The binder covered a mostly helical surface of a CsoR family transcriptional regulator from Eubacteriales, where two helices and the loop between them displayed a strip of hydrophobic side chains interspersed with charged ones. It was an 88-residue minibinder, and it met this surface with its third and fourth helices. Every statement about binding here came from a computed assessment of a predicted structure, and nothing was measured.

Target sequence: MHCPHCQHSADVNRRLARISGQLNGIREMVNEGRPCGDLLTQLSSVNSAITQVAKLILTEHLEHCVRSGEDTDEVIAQLQTAIDQFAKLK

Starting binder sequence: SRQEAAQEVVEALENGAPLEDFEAAVRRFIRELLGDDPDLEDEAEWILFILELFYPIIRRLQKKSPRLARRVIKVAADFMQTQIEQHQ

Predicted structure:
């Protein structure tokens, strides 16, 4: 059982697809010459959505630790790595 | 001190403290680490989210696998030490 993030990536992928659509919408707003305030508001929304995806990834990884119980050294190392990466995203 | 506050969080996890006591210890650690600076409120919320995520997981592991629970507590402790070093 060595795909600790793939089974949960369908929800992650759906959220990333939604973010991709939001970014395309922002590109259209740029091409239309929309005001900077509108663009910054939409970019803030994308940033929040990215944060929620990161939280989901970390949460799914920690729940996998609880349920798997196997190879505790590898699971702990992956947990430490995930937390370190999440903390860097802020 | 920041180290003393971090140790209180670890002890709350180790002893299976009630959620309210754990949350109080975490908020004390964040206050020691970042103070009440409103410019750091987003950082405080990230740290709070990470530390509060450990509580239910460790509580379940303590019943099922106490050795794994202690190792996960060590991960939480290492996270707090990293935050102390980053905010010196």
């Amino acid at each position: 059982m060595h795909c600790p993030h793939c089974q949960h990536s369908a929800d992650v992928n759906r959220r990333l697809a939604r973010i991709s659509g939001q970014l395309n919408g922002i590109r259209e707003m740029v091409n239309e010459g929309r005001p900077c305030g509108d663009l910054l508001t939409q970019l803030s929304s994308v940033n929040s959505a990215i944060t929620q995806v990161a939280k989901l990834i970390l949460t799914e990884h920690l729940e996998h630790c609880v349920r798997s119980g196997e190879d505790t050294d590898e699971v702990i190392a992956q947990l430490q790595t995930a937390i370190d990466q999440f903390a860097k995203l802020k | 001190s920041r180290q003393e506050a971090a140790q209180e969080v670890v002890e709350a996890l180790e002893n299976g403290a009630p959620l309210e006591d754990f949350e109080a210890a975490v908020r004390r650690f964040i206050r020691e680490l970042l103070g009440d600076d409103p410019d750091l409120e987003d950082e405080a919320e990230w740290i709070l989210f990470i530390l509060e995520l450990f509580y239910p997981i460790i509580r379940r592991l303590q019943k099922k696998s106490p050795r794994l629970a202690r190792r996960v507590i060590k991960v939480a402790a290492d996270f707090m030490q990293t935050q102390i070093e980053q905010h010196q």

In the starting model, the binder's third helix laid W46, F49, I50, L53, F54 and I57 along target residues including L62, V66, I83 and F86. Its fourth helix covered the target from T72 to Q80.

In trial 1, when R71Y was applied to the binder, predicted binding went down. The arginine, on the fourth helix, had formed a hydrogen bond with target T72 and a salt bridge with D73. Tyrosine carries no positive charge to pair with an aspartate, which may explain the loss, but the variant could not be placed reliably on the target. The starting design was kept.

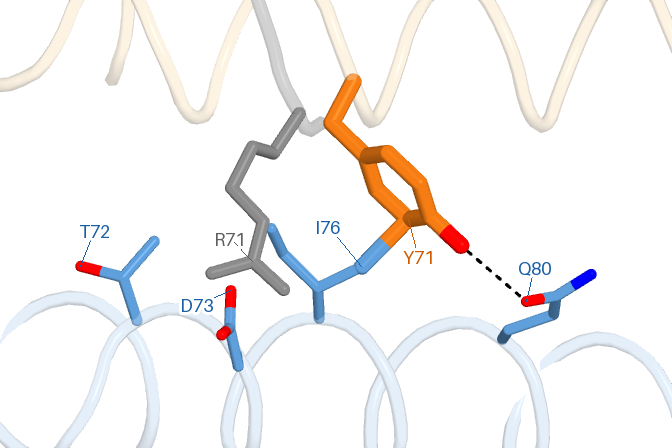
R71Y beside target T72, D73 and I76, with the old side chain gray, the new one orange and the target's residues blue. Only one of the repeated predictions is pictured each time, with dashes for its possible hydrogen bonds; the text counts only contacts that most of the models share.

With W46F + D78H in trial 2, the modelled affinity for the target rose. On the third helix, the smaller phenylalanine kept the tryptophan's contacts with target F86 and K90 and added A87. On the fourth, histidine grazed target Q80, where aspartate had made no lasting contact. Binder S65 also gained a hydrogen bond to the backbone of target G69. Either change could have been responsible, and both were carried forward.

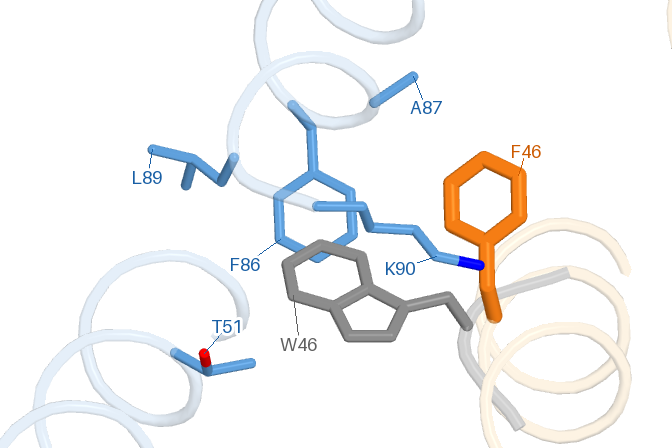
W46F beside target F86, A87 and K90.

With E45I + L53F in trial 3, computed binding came out far weaker than for the best design so far. On the third helix, E45 had paired with target K55, while L53 had nestled among target L58, T59 and L62. The variant's placement was too uncertain to show new contacts. Losing the charge pair or crowding the leucine's site with a ring could each have hurt.

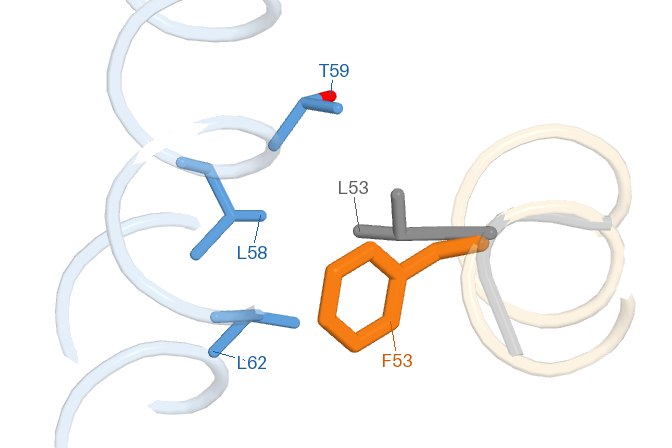
L53F laid onto the earlier design's pose, near target L58, T59 and L62.

Trial 4, L61K + L68V, was a large predicted regression from the best design so far. Binder L61, on the third helix, had rested against target V66, and L68, on the fourth, against G69 and D71 in the target's loop. No dependable model of the complex emerged. One leucine became charged and the other shorter, which plausibly weakened the packing at this end of the interface.

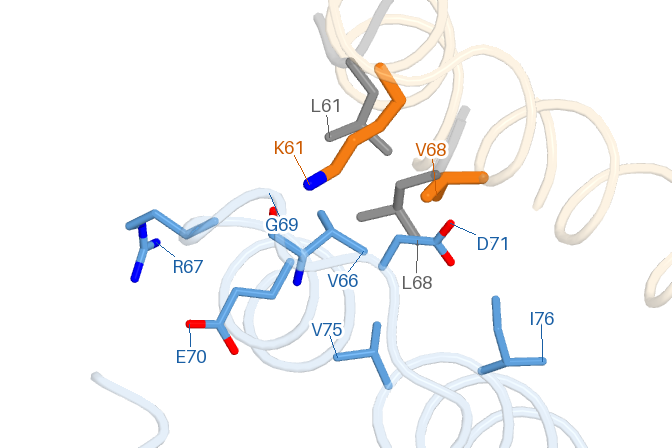
L61K + L68V laid onto the earlier design's pose, near target V66, G69 and D71.

Once L68R + V75I was present in trial 5, the binder's predicted hold on the target tightened. Both positions lay on the fourth helix. Where leucine had touched target G69 and D71, arginine lay along T72 and I76 and formed a salt bridge with D73. Valine had met target I76 and Q80, whereas the larger isoleucine reached L79, Q80 and I83.

The whole binder also shifted, bringing its E43 and F46 to target K55 and taking F46 away from target A87 and K90. Better charge pairing and fuller hydrophobic packing may both have contributed. The two changes were kept, so the shifted arrangement became the basis for comparison.

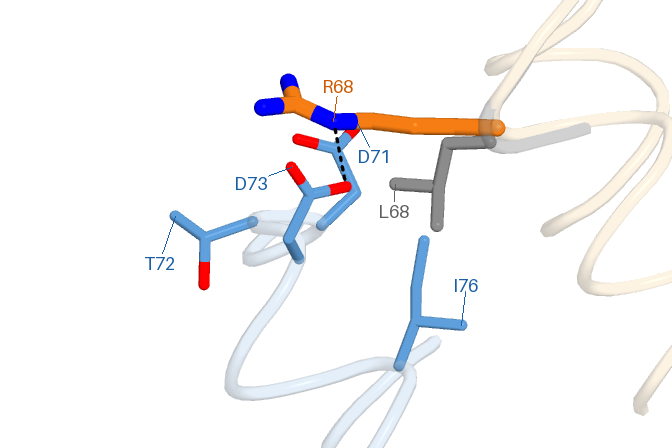
L68R near target T72, D73 and I76, with the old binder laid onto the new pose.

When Q83E was applied in trial 6, predicted binding stayed about flat. The glutamine, on the binder's fourth helix, had only brushed target F86, and the glutamate formed a salt bridge with target K90. An exposed charge pair may gain little more than it costs to pull both partners out of water. The change was not adopted.

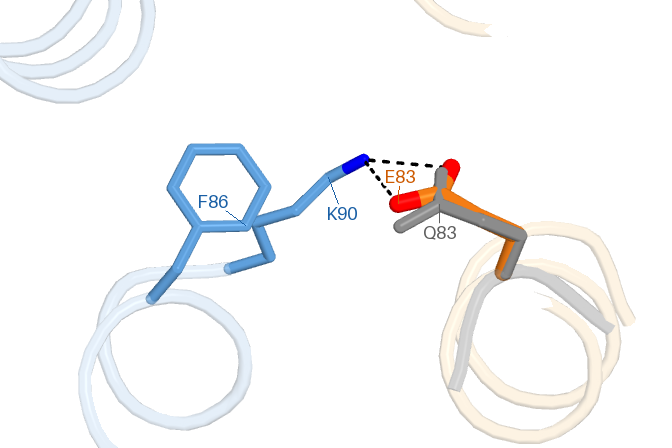
Q83E beside target F86 and K90.

With R60S + T82V in trial 7, the computed affinity fell sharply. Binder R60, on the third helix, had hydrogen-bonded to the backbone of target C65 and V66, touched G69 and paired with D71. T82, on the fourth, had leaned on target A87. The variant found no trustworthy placement. Serine seems too short to replace the arginine's network, although the valine may have shared the blame.

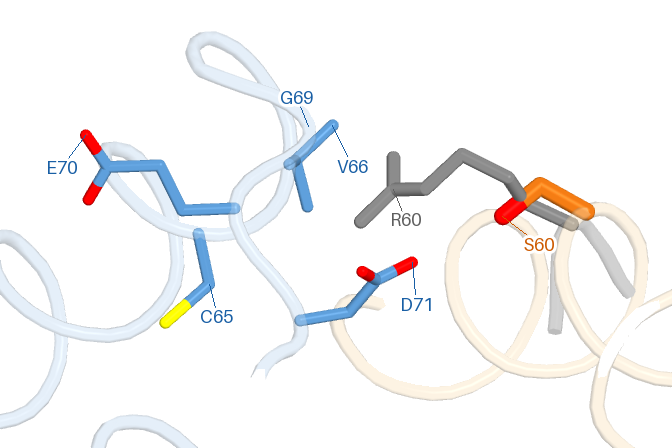
R60S laid onto the earlier design's pose, near target C65, V66, G69 and D71.

With L61F + K64T in trial 8, modelled binding came out much weaker than for the best design so far. Both of these third-helix residues had met target D71, the leucine by packing and the lysine through a salt bridge. The new contacts could not be established. Threonine removed a complementary charge, and phenylalanine may have been too bulky beside the loop.

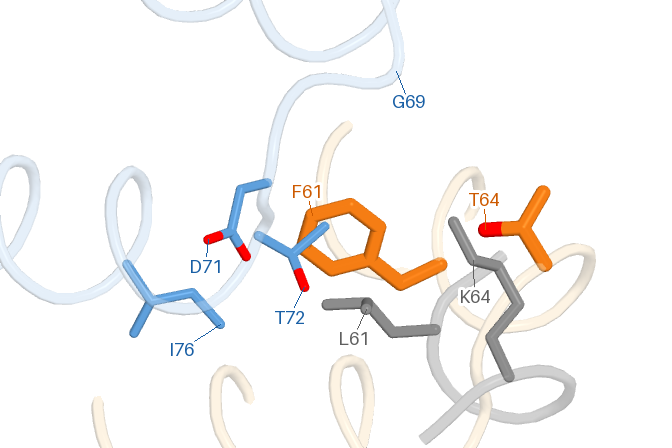
L61F + K64T near target G69, D71 and T72.

Trial 9, R68F + H78D, was predicted to be a large step back. On the fourth helix, phenylalanine gave up the arginine's salt bridge with target D73 and settled against target E70, D71, V75 and I76. The restored aspartate lost the histidine's hydrogen bond to target D84 and only skimmed Q80. The binder shifted, separating its E43 from target K55. Both changes removed partners for acidic target residues, a likely source of the decline.

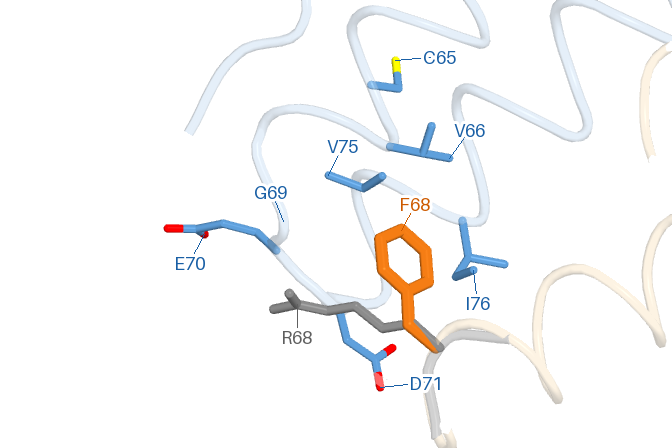
R68F near target E70, D71, V75 and I76, with the old binder laid onto the new pose.

With I75L + Q83N present in trial 10, the binder's computed hold loosened greatly. On the fourth helix, leucine still met target L79 and Q80 but missed I83, which also lost contact with binder F79. Asparagine gave up the glutamine's faint touch on target F86. Leucine and isoleucine differ only in branching, so shape may have mattered here, though the paired change left that unproven.

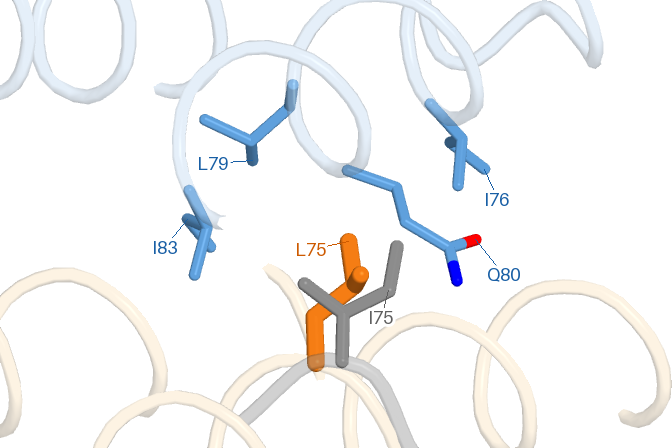
I75L beside target L79, Q80 and I83.

When F46K + F54L was applied in trial 11, predicted binding went down steeply. On the third helix, lysine kept the ring's contact with target F86 but left K55 and hydrogen-bonded to the backbone of A87 and L89. Binder position 54 moved from target L62 to I83, and binder E45 replaced E43 as the partner of target K55. The new polar contacts apparently did not make up for removing two aromatic rings.

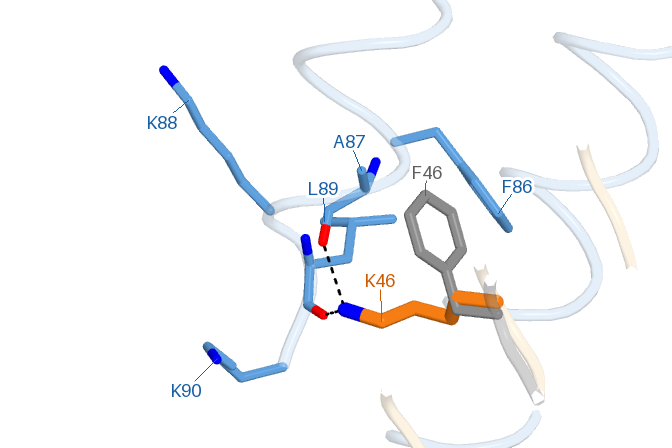
F46K near target F86, A87 and L89, with the old binder laid onto the new pose.

With I50V + I57E in trial 12, the modelled affinity fell a long way. In the middle of the third helix, I50 had fitted against target L58, T59 and L62, whereas valine made only glancing contact with I83. I57 had covered target C65 and V66, and glutamate retained only V66. Binder R60 also lost its hydrogen bond to target C65. Shrinking one hydrophobic residue and charging another probably undermined the core of the interface.

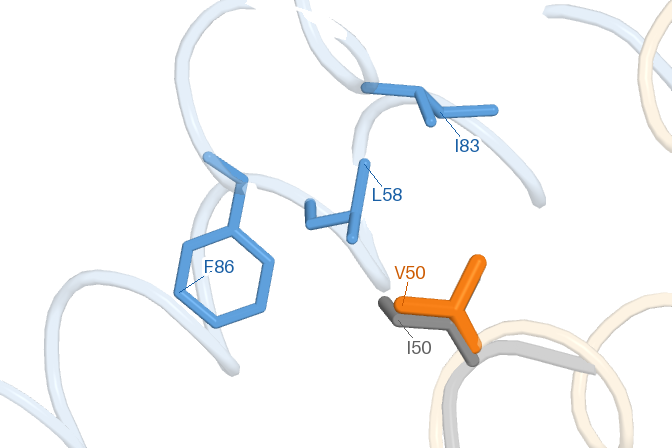
I50V near target L58, I83 and F86, with the old binder laid onto the new pose.

With F49R in trial 13, predicted binding came out stronger than for the best design so far. The phenylalanine, on the third helix, had lain against target T59 and E63, and arginine instead formed a salt bridge with E63. A positive side chain presumably suited this acidic neighbour better than a nonpolar ring, even though binder K64 lost its bridge to target D71. Made alone, the change could take the credit, and it was carried forward.

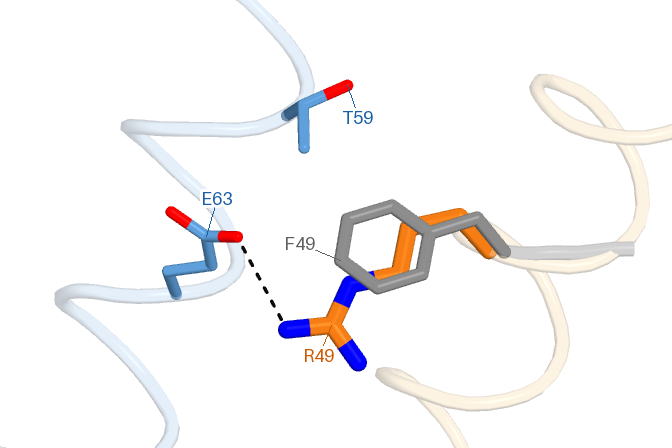
F49R beside target T59 and E63.

Trial 14, F46K + I75V, was a computed regression from the best design so far. The third-helix lysine kept the ring's contacts with target K55 and F86, added L56 and hydrogen-bonded to Q52, but it came close to the positive charge of target R15. The fourth-helix valine fell short of target I83, which isoleucine had reached. Charge repulsion, thinner packing or both could account for the result.

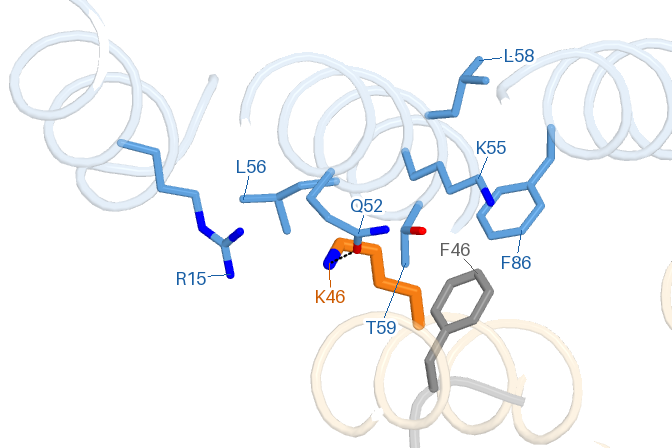
F46K among target R15, Q52, K55, L56 and F86.

Once I75Q was present in trial 15, the binder's expected hold loosened greatly. Glutamine hydrogen-bonded to target Q80 but gave up the isoleucine's packing against L79, Q80 and I83. The effect spread from the fourth helix to the third, where binder I50 and F54 both lost target L62. New polar contacts with target R15 and Q52 did not compensate, suggesting that this site depended on a well-fitted hydrophobic side chain.

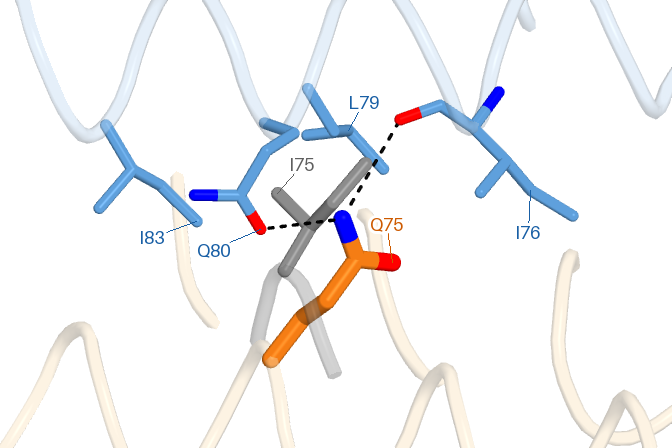
I75Q beside target L79, Q80 and I83.

When R49A + L53Q was applied in trial 16, modelled binding went down. On the third helix, alanine abandoned the arginine's salt bridge with target E63 and found no stable partner. Glutamine kept the leucine's contacts with target L62 and V66 but lost E63. The missing charge pair and a polar amide on hydrophobic ground were both plausible costs.

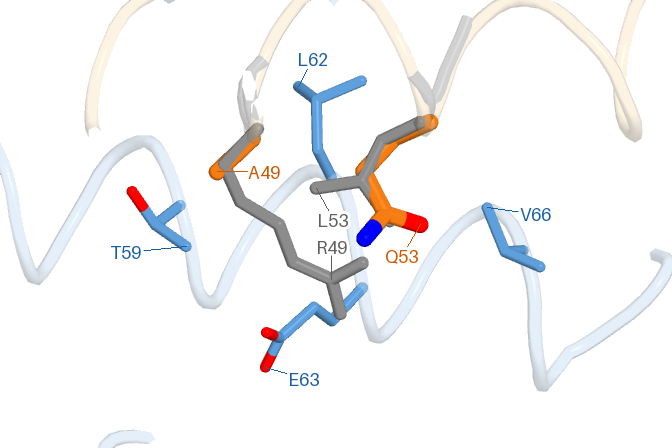
R49A + L53Q near target L62, E63 and V66.

With R60F + R68M in trial 17, the predicted affinity fell heavily. Phenylalanine, on the third helix, kept only the contact with target G69, losing the backbone hydrogen bonds and the bridge to D71. Methionine, on the fourth, stayed against target I76 but lost T72 and D73. Binder K64 regained its bridge to target D71, yet nonpolar side chains seemed poor substitutes for arginines around this acidic loop.

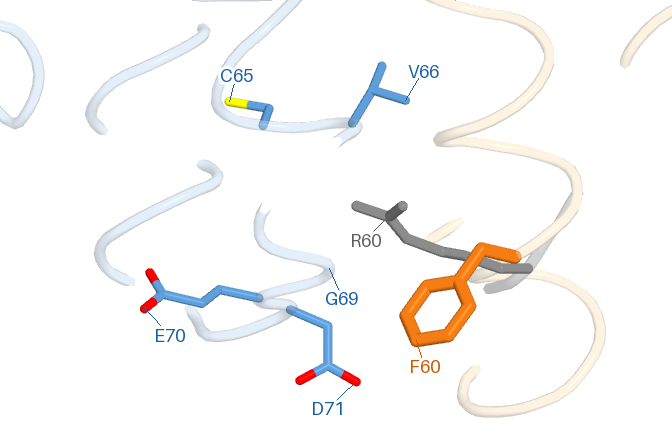
R60F beside target C65, V66, G69 and D71.

With L53K + L61G in trial 18, computed binding came out weaker than for the best design so far. On the third helix, lysine met target L62, E63 and V66 just as leucine had, so those contacts did not explain the drop. Glycine scarcely reached target D71, on which L61 had rested, and binder R60 lost its salt bridge there. Partly burying a charge or destabilizing the helix with glycine may also have contributed.

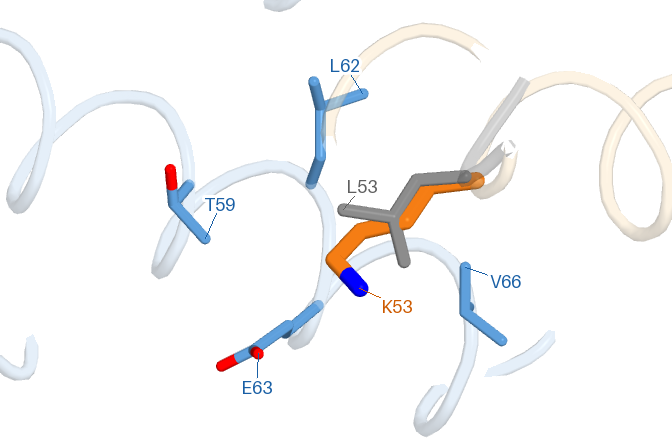
L53K beside target L62, E63 and V66.

The best design overall was the one from trial 13, carrying W46F + F49R + L68R + V75I + D78H. It was predicted to bind far better than the starting design, and its interface was modelled with confidence.

Final binder sequence: SRQEAAQEVVEALENGAPLEDFEAAVRRFIRELLGDDPDLEDEAEFILRILELFYPIIRRLQKKSPRRARRVIKIAAHFMQTQIEQHQ

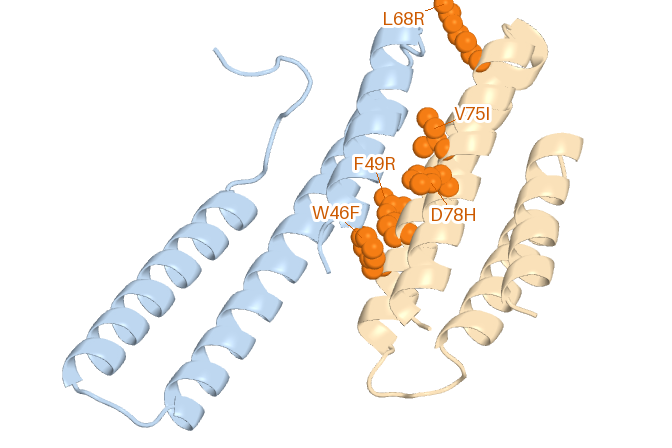
The whole final complex, with the target pale blue, the binder pale orange and the side chains that differ from the start as orange spheres.

The predictions favored a binder with a closely fitted hydrophobic centre. Its I50, L53, F54 and I57 covered the target from L58 to V66, its aromatic F46 lay against target K55 and F86, and its I75 reached target L79 and I83. Around that centre they favored partners for the target's acids: binder R49 for E63, R60 for D71 and the nearby backbone, R67, R68 and R71 for D73, and H78 for D84. The evidence was most direct at binder positions 49, 71 and 75, where single changes altered the outcome, while most other preferences were inferred from pairs.

They disfavored variants that put polar or smaller side chains into the centre, stripped the arginines around the target's loop, or placed lysine at binder position 46, near the target's own positive charges. A new salt bridge or hydrogen bond did not by itself ensure better predicted binding, and the favored designs matched the target's charges while keeping its hydrophobic strip covered.